The nanobody described here covered a patch of loops on a cupredoxin domain-containing protein from Actinomycetes. That surface mixed hydrophobic side chains, a proline flanked by histidines, and a polar region bearing arginine, glutamine and aspartate. Nothing was tested at the bench: the structures and all effects on binding were computed.

Target sequence: MRRRALLGALLTAPGAAAAASCGRGSAAAPAPPAVSVVVRDIAFDPAEVEVRSGDAVEWVFDDGGILHQVRGDGFDSGIVGGGTFRHTFTAAGEHPYVCSVHPHMTGVVRVVAAG

Starting nanobody sequence: EVQLLESGGGLVQAGDSLRLSCAASGRTSDLYIMGWFRQAPGKEREFVAAILWEDDSTYYADSVKGRFTISRDNAKNTVYLQMNSLKPEDTAIYYCAALLRRDEGGTPSRDGFDYWGQGTQVTVSS

Folding the sequences together gives this model.
Amino acid sequence: MRRRALLGALLTAPGAAAAASCGRGSAAAPAPPAVSVVVRDIAFDPAEVEVRSGDAVEWVFDDGGILHQVRGDGFDSGIVGGGTFRHTFTAAGEHPYVCSVHPHMTGVVRVVAAG
Amino acid sequence: EVQLLESGGGLVQAGDSLRLSCAASGRTSDLYIMGWFRQAPGKEREFVAAILWEDDSTYYADSVKGRFTISRDNAKNTVYLQMNSLKPEDTAIYYCAALLRRDEGGTPSRDGFDYWGQGTQVTVSS
């Protein structure tokens, strides 16, 4: 039975993540994403990224509480003012996305076959 | 060039339901998103819910998911916010907001929504 861990981690300051200690007892950490996209200044930075099939992309919403969205075919962050959104891409090709709140704010994830 | 008129606010008890309405008039053929925000005393205005005009996709703040439902009446250019299981922390002025489609490249709105109603008070007593 698969269970998604629903994390209510809202607006965590990025600097707090630096407190992670090495050498402690093992804690399962999520696999790092292949690419991070920062959402700032009403833009996706970078707007175009390339990953391999099976890679995760993480969007970090860091625009001072301004509402944004990552909405593509098969992935949708919802309308949020902070936090992160992660999606794992499997189908090769281009995956365009948009912020519905700012319709000219667009991006694309290009997925190349693993190989 | 869009005017928004909220109605339906009031004083209710915790656990009650209330339905807000927002009627849009003026340049309504260009509606793209309508939604609701709220502002409690001493706090910043926060997002509550939105509905996309083209496909009726709905979005909610985590604090209201499962309790509030946004819907619309396309023939009347009206959106509704059905608020169930109200809590004292839902007490706020509720604002209707709208975004129109833009045909040319203007400066992007930092708030995302260009048109706002005057607000309607919702008070939930314990």
């Amino acid at each position: 039975m698969r269970r998604r861990a629903l994390l209510g981690a809202l607006l965590t300051a990025p600097g707090a993540a630096a407190a992670a200690s090495c050498g402690r007892g093992s804690a399962a950490a999520p696999a790092p994403p292949a690419v991070s996209v920062v959402v700032r200044d009403i833009a996706f930075d970078p707007a175009e990224v390339e990953v391999r099939s099976g890679d995760a992309v993480e969007w970090v919403f860091d625009d001072g509480g301004i509402l944004h969205q990552v909405r593509g075919d098969g992935f949708d962050s919802g309308i949020v003012g902070g936090g992160t959104f992660r999606h794992t891409f499997t189908a090769a090709g281009e995956h365009p996305y948009v912020c519905s709140v700012h319709p000219h704010m667009t991006g694309v994830v290009r997925v190349v076959a693993a190989g | 060039e869009v005017q928004l008129l909220e109605s339906g606010g009031g004083l209710v008890q915790a656990g009650d339901s209330l339905r807000l309405s927002c009627a849009a008039s003026g340049r309504t053929s260009d509606l793209y998103i309508m939604g609701w925000f709220r502002q409690a005393p001493g706090k910043e205005r926060e997002f509550v819910a939105a509905i996309l005009w083209e496909d009726d996709s709905t979005y909610y703040a985590d604090s209201v998911k499962g309790r509030f439902t946004i819907s619309r009446d396309n023939a009347k250019n009206t959106v509704y916010l059905q608020m169930n299981s109200l809590k004292p922390e839902d007490t706020a002025i509720y604002y209707c907001a709208a975004l129109l489609r833009r045909d040319e490249g203007g400066t992007p709105s930092r708030d995302g929504f260009d048109y706002w109603g005057q607000g309607t008070q919702v008070t939930v007593s314990s």

Residues are numbered sequentially along each chain, not by an antibody scheme. At the outset, the binder's framework residues Phe37 and Phe47 rested on target Leu67, with Phe47 also reaching target Ile79. From CDR2, Asp55, Ser57 and Tyr59 converged on target Arg71, while CDR1 and CDR3 met the target loop containing Ser100, Val101 and Pro103. Each round altered the best design so far, called the template.

The first round made the CDR3 mutation Pro108Tyr, which scored above the starting design. The proline had packed against target Ile42, whereas the tyrosine lay against target Pro103 and His104. An aromatic ring offers a broad face to proline and histidine rings, and this probably outweighed the lost contact. The mutant became the template.

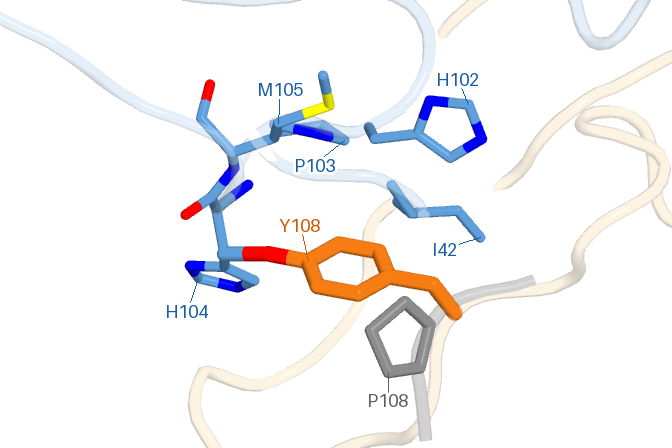
Pro108Tyr near target Ile42, His102, Pro103 and His104, with the old side chain in gray, the new one in orange and target residues in blue. These views use one predicted model apiece and draw its polar contacts as dashes; the description keeps to bonds found in a majority of the models.

In round two, Glu104Gly in CDR3 left the modelled interface essentially unchanged. The glutamate had made no lasting contact with the target, and the glycine formed a backbone hydrogen bond to target His104. The freedom that glycine gives a loop may have offset the value of that bond. The template kept its glutamate.

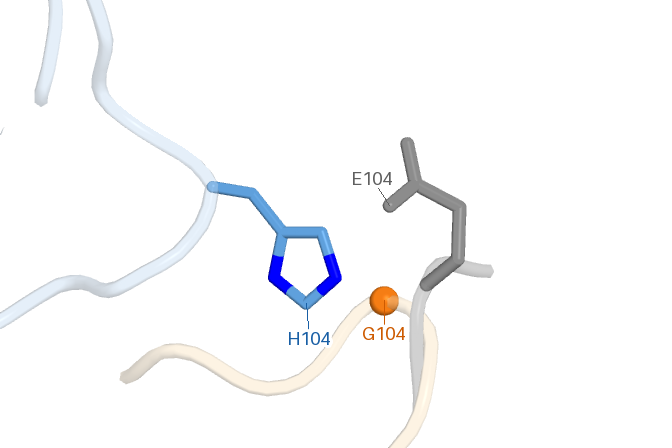
Glu104Gly in the binder, shown with target His104.

Round three combined Ile33Val in CDR1 with Ser57Asn in CDR2, and the pair scored far below the template. Ile33 had grazed target Ser100 and Val101, and Ser57 had been hydrogen-bonded to target Arg71. The double mutant could not be placed on the target with confidence. Shortening a hydrophobic side chain or enlarging a small polar one could each have spoiled the fit, but their effects could not be separated. Both were dropped.

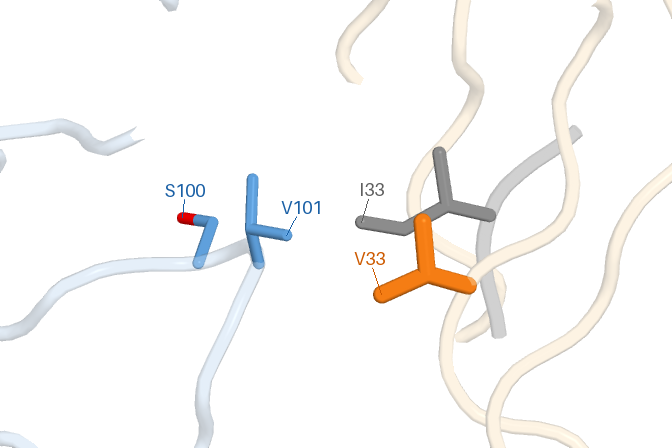
Ile33Val beside target Ser100 and Val101.

Gly112Val, tried in CDR3 in round four, was predicted to destabilize the complex severely. The glycine had made only slight contact with target Val101 and His102, yet with valine no reliable binding pose emerged. A glycine can matter because it leaves room or permits an unusual backbone turn, and a branched side chain may have interfered with either role. Glycine stayed.

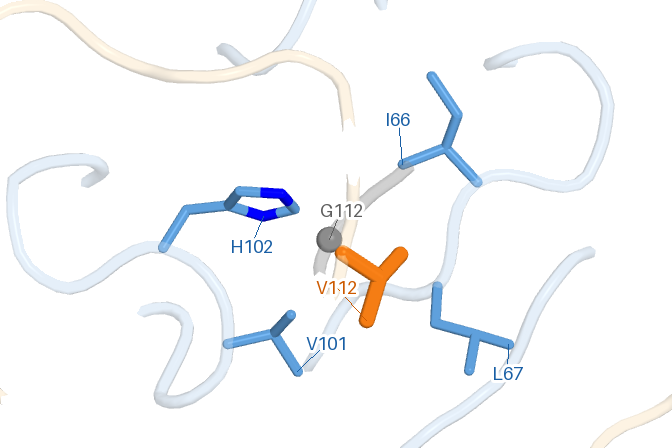
Gly112Val among target Ile66, Leu67, Val101 and His102.

With Tyr32Lys in CDR1 and Glu104Pro in CDR3, introduced together in round five, the modelled interface improved. Tyr32 had packed on target Pro103, and the lysine instead formed a hydrogen bond to the backbone of target Ser100. At binder position 104, the proline brushed target His104, where glutamate had found no steady partner. Lysine is long enough to reach an exposed carbonyl, and proline can stiffen a loop, so either might have helped. Both entered the template.

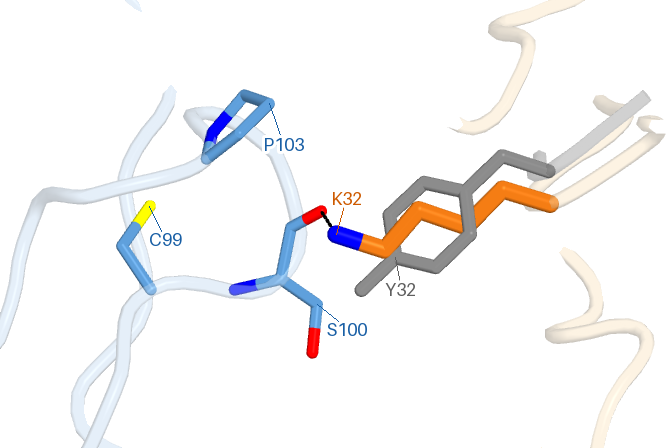
Tyr32Lys with target Cys99, Ser100 and Pro103.

Round six tested Arg110Tyr in CDR3, which scored far below the new template. The arginine had packed against target Ile42 and Ile66 and made a backbone hydrogen bond to target His102. With tyrosine, the position of the binder became uncertain. A rigid ring apparently could not stand in for a long, flexible side chain able to lie along the isoleucines, and the mutation was discarded.

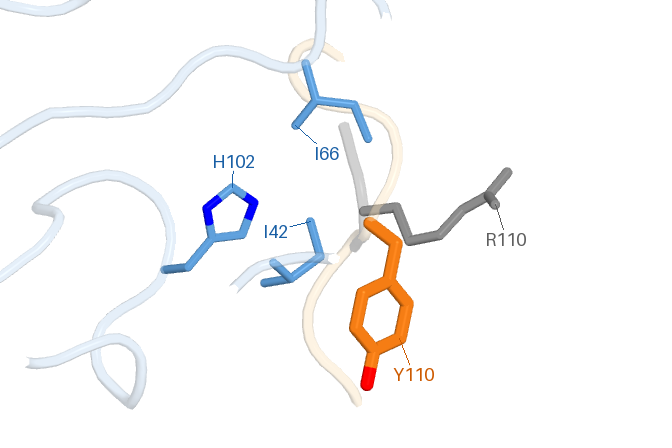
Arg110Tyr next to target Ile42, Ile66 and His102.

In round seven, the modelled interface deteriorated with Ser57Pro in CDR2. The serine's hydrogen bond to target Arg71 gave way to a glancing contact, although binder Leu52 gained packing on target Ser100. Proline has no hydroxyl to offer an arginine and also constrains the backbone, either of which could explain the decline. Serine was retained.

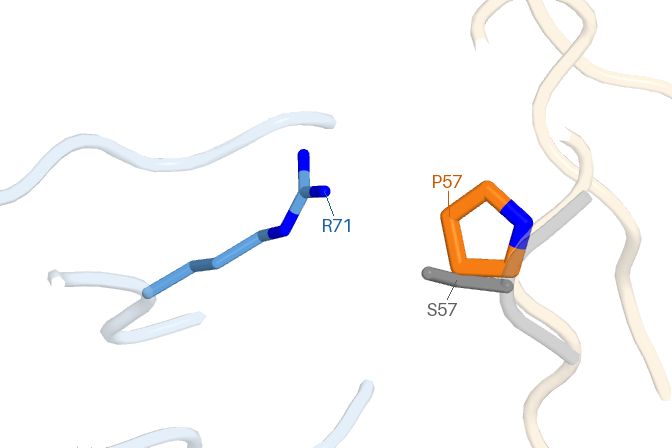
Ser57Pro beside target Arg71.

The CDR2 mutation Ala50Val, in round eight, also scored below the template. Alanine and valine both made only marginal contact with target Ile79, so the added bulk brought no new packing. Meanwhile binder Phe47 lost its packing on that isoleucine, and binder Arg110 lost its backbone hydrogen bond to target His102. The larger residue seemed to have nudged the binder out of position, and it was not kept.

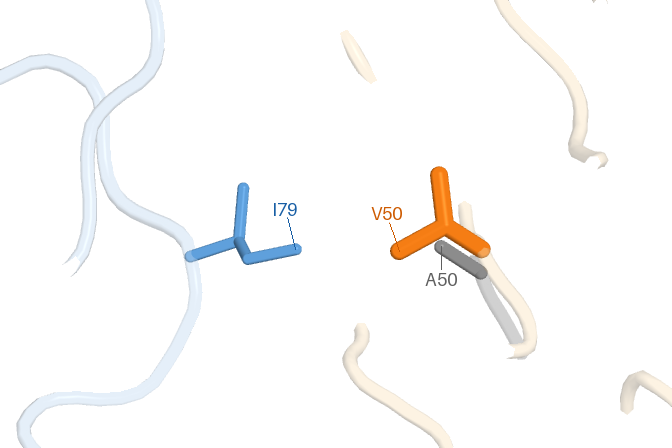
Ala50Val beside target Ile79.

Round nine introduced Arg110Gly and was predicted to destabilize the complex greatly. The packing on target Ile42 and Ile66 dwindled to a faint touch on Ile66, and the backbone hydrogen bond to target His102 disappeared. New packing of binder Leu52 on target Ser100 did not compensate. Since glycine has the backbone groups needed for that bond, the arginine side chain had probably been holding them in place. Arginine remained.

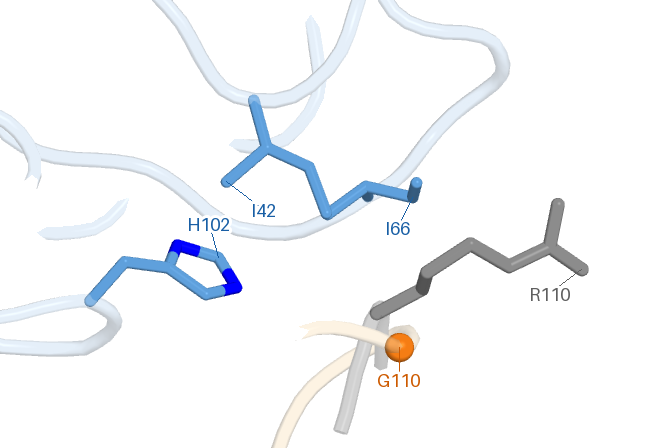
Arg110Gly with target Ile42, Ile66 and His102.

Pro104Gly, in round ten, scored level with the template. The proline's light contact with target His104 vanished at no evident cost. Glycine had now matched both glutamate and proline at this position, suggesting that its side chain mattered little and, indirectly, that Lys32 had supplied the gain in round five. Proline stayed in the template.

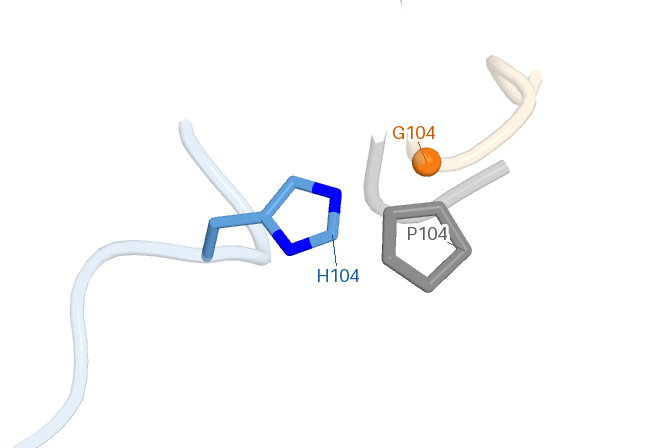
Pro104Gly in the binder, shown with target His104.

Round eleven repeated Gly112Val on the template that now carried Lys32 and Pro104, and the modelled interface deteriorated sharply. As before, the glycine had only skimmed target Val101 and His102, and the valine mutant had no dependable pose. The recurrence suggested a local need for space or backbone freedom that the other mutations had not relieved. Valine was again set aside.

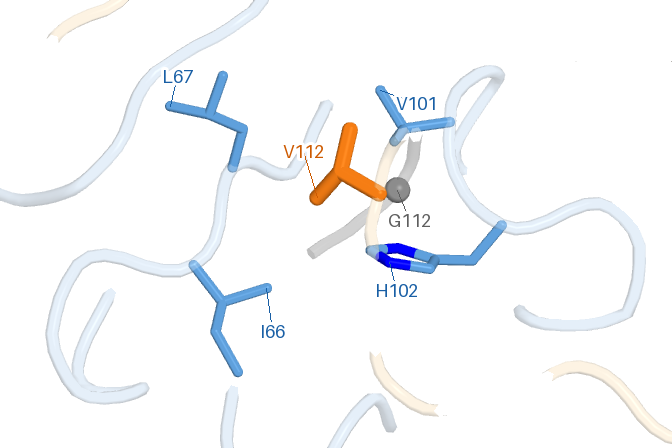
Gly112Val with target Ile66, Leu67, Val101 and His102.

In round twelve, Leu99Asn in CDR3 scored below the template. Leucine had packed on target Val101, whereas asparagine formed a hydrogen bond to that residue's backbone. Binder Leu52 gained packing on target Arg71 and Ser100, as did binder Phe113 on Val101. However, binder Lys32 and Ile33 lost their respective hydrogen bond and packing at target Ser100, and binder Arg110 slipped off target Ile42. A polar amide was apparently a poor exchange for hydrophobic cover on a valine, and leucine was kept.

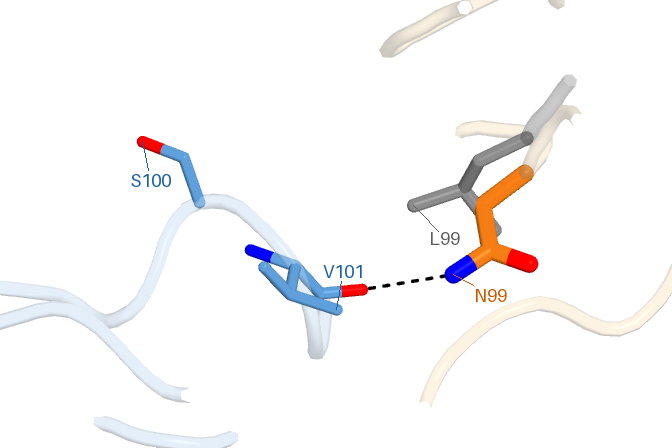
Leu99Asn near target Ser100 and Val101.

Gly106Tyr, the CDR3 mutation of round thirteen, was predicted to stabilize the complex. The glycine had lacked a steady contact, but the tyrosine made a backbone hydrogen bond to target His104. Binder Leu52 came to pack on target Arg71, and binder Leu99 on target Pro103, while the bond from binder Lys32 to target Ser100 and the packing of binder Arg110 on target Ile42 were lost. Because the new bond involved the backbone, the ring may have acted by settling the loop into a better shape. This design became the template.

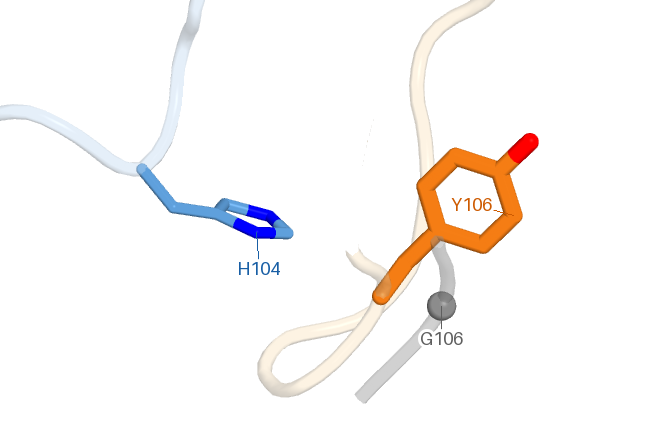
Gly106Tyr beside target His104.

When round fourteen made Tyr106Thr, the modelled interface deteriorated. Threonine held no steady contact, so the bond to target His104 was gone, along with the packing of binder Leu52 on target Arg71 and binder Leu99 on target Pro103. These were the contacts that had arrived with tyrosine. Simply replacing glycine, even with a hydroxyl-bearing residue, therefore seemed insufficient, and the large ring was carried forward.

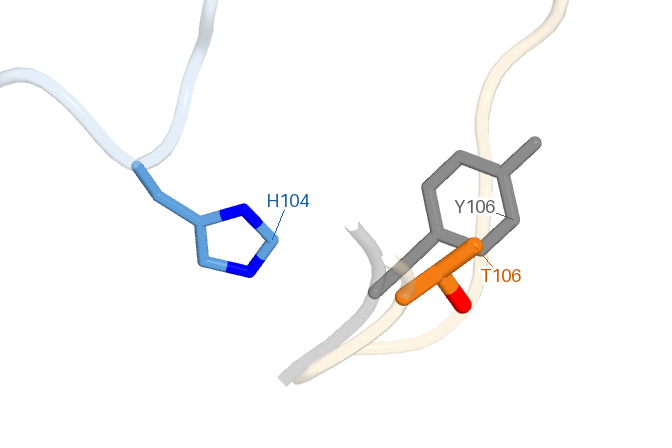
Tyr106Thr beside target His104.

Round fifteen reversed a charge in CDR3 with Asp111Arg, and the mutant scored above the template. Both residues barely reached target Val101 and His102, so their own contacts did not explain the gain. The neighboring binder Arg110 did recover its packing on target Ile42, hinting at an indirect effect on the loop. Arg111 joined the template.

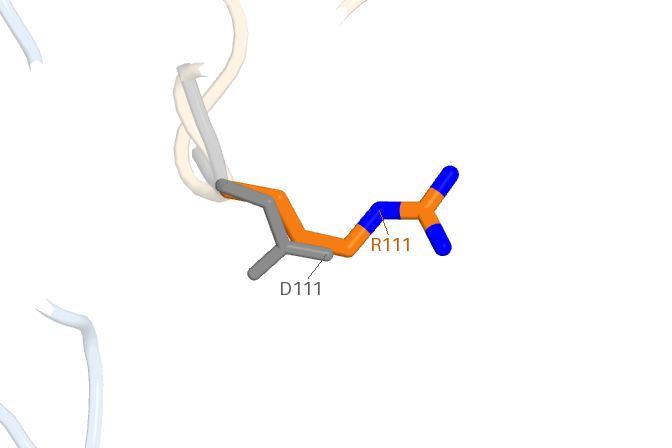
Asp111Arg in the binder, with no target residue close enough to be drawn.

Arg110Asn, in round sixteen, was predicted to destabilize the complex markedly. In this template the arginine formed a salt bridge with target Asp63, besides packing on target Ile42 and Ile66 and bonding through the backbone to target His102. Asparagine sustained none of these contacts. Binder Tyr108 shifted onto Ile42, and it lost its packing on target Pro103, as did binder Lys32 and Leu99. Like tyrosine and glycine, asparagine lacked the arginine's combination of reach and positive charge, which probably anchored the loop. The template was unchanged.

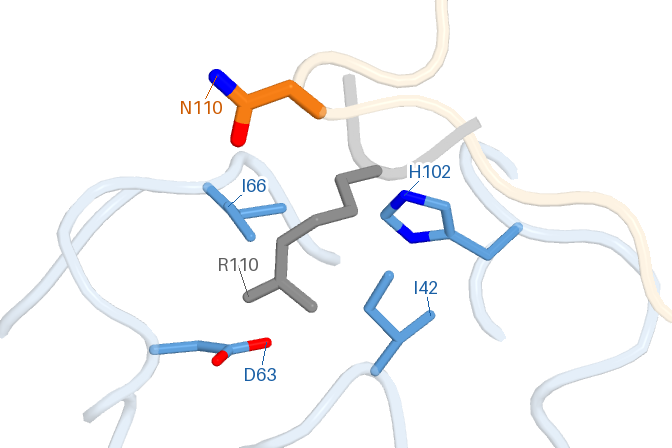
Arg110Asn with target Ile42, Asp63, Ile66 and His102.

In round seventeen, Tyr108Phe scored far below the template. Phenylalanine still packed on target Pro103 and His104, but packing was lost elsewhere: binder Leu52 on target Arg71, binder Leu99 on Pro103, and binder Phe113 on target Val101. The only chemical difference was a hydroxyl group, which had shown no hydrogen bond to the target. It may have supported the loop's shape, though the contacts left the size of the effect unexplained. Tyrosine was retained.

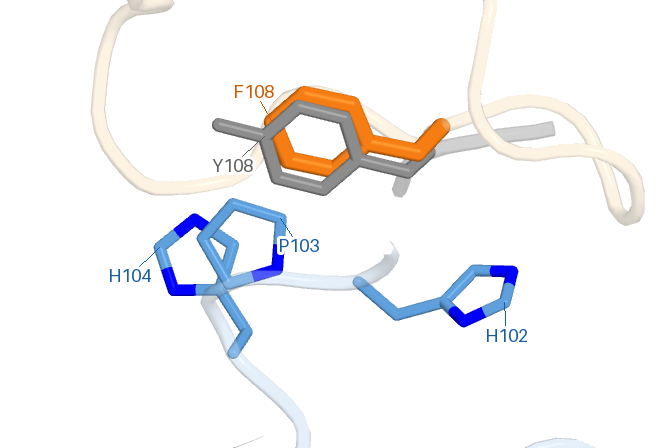
Tyr108Phe near target His102, Pro103 and His104.

The best design was thus the one from round fifteen, carrying Tyr32Lys, Glu104Pro, Gly106Tyr, Pro108Tyr and Asp111Arg. It scored far above the starting nanobody, and its interface was predicted with confidence.

Final nanobody sequence: EVQLLESGGGLVQAGDSLRLSCAASGRTSDLKIMGWFRQAPGKEREFVAAILWEDDSTYYADSVKGRFTISRDNAKNTVYLQMNSLKPEDTAIYYCAALLRRDPGYTYSRRGFDYWGQGTQVTVSS

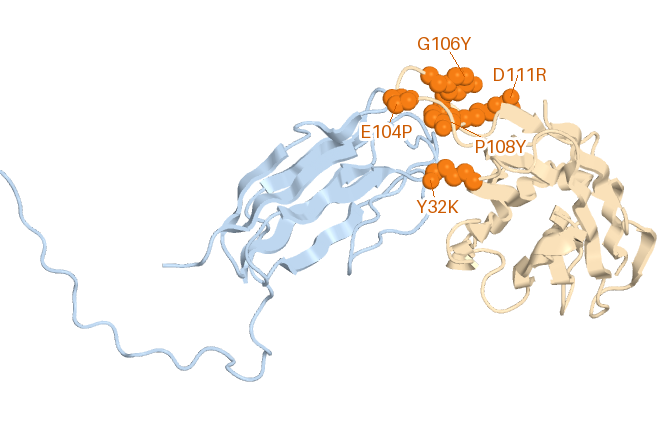
The whole final complex, with the target in pale blue, the binder in pale orange and the side chains that differ from the start as orange spheres.

The predictions favored a binder whose CDR3 closely followed the target loop from Val101 to His104. They called for arginine at binder position 110, spanning target Ile42 and Ile66 to pair with Asp63, and for hydrophobic leucine at 99, against target Val101 and Pro103. Tyrosine was preferred at 108, on target Pro103 and His104, and at 106, which joined binder residues 102 to 104 in backbone hydrogen bonding to that histidine. Arginine was favored over aspartate at 111, and lysine at 32 was probably useful, while binder position 104 tolerated varied residues.

Across the rest of the modelled interface, the framework phenylalanines covered target Leu67 and Ile79. Binder Glu54 and Asp55 offered negative charge to target Arg71, Ser57 offered it a hydrogen bond, and Tyr59 bonded to target Gln69, Arg71 and Asp76. Of these binder residues, only Ser57 was varied. The predictions argued against putting valine in place of the small Ala50 or Gly112, proline at 57, a polar amide at 99 or threonine at 106, and against pairing Ile33Val with Ser57Asn. They also weighed heavily against removing the hydroxyl of Tyr108 and against every replacement tried for Arg110.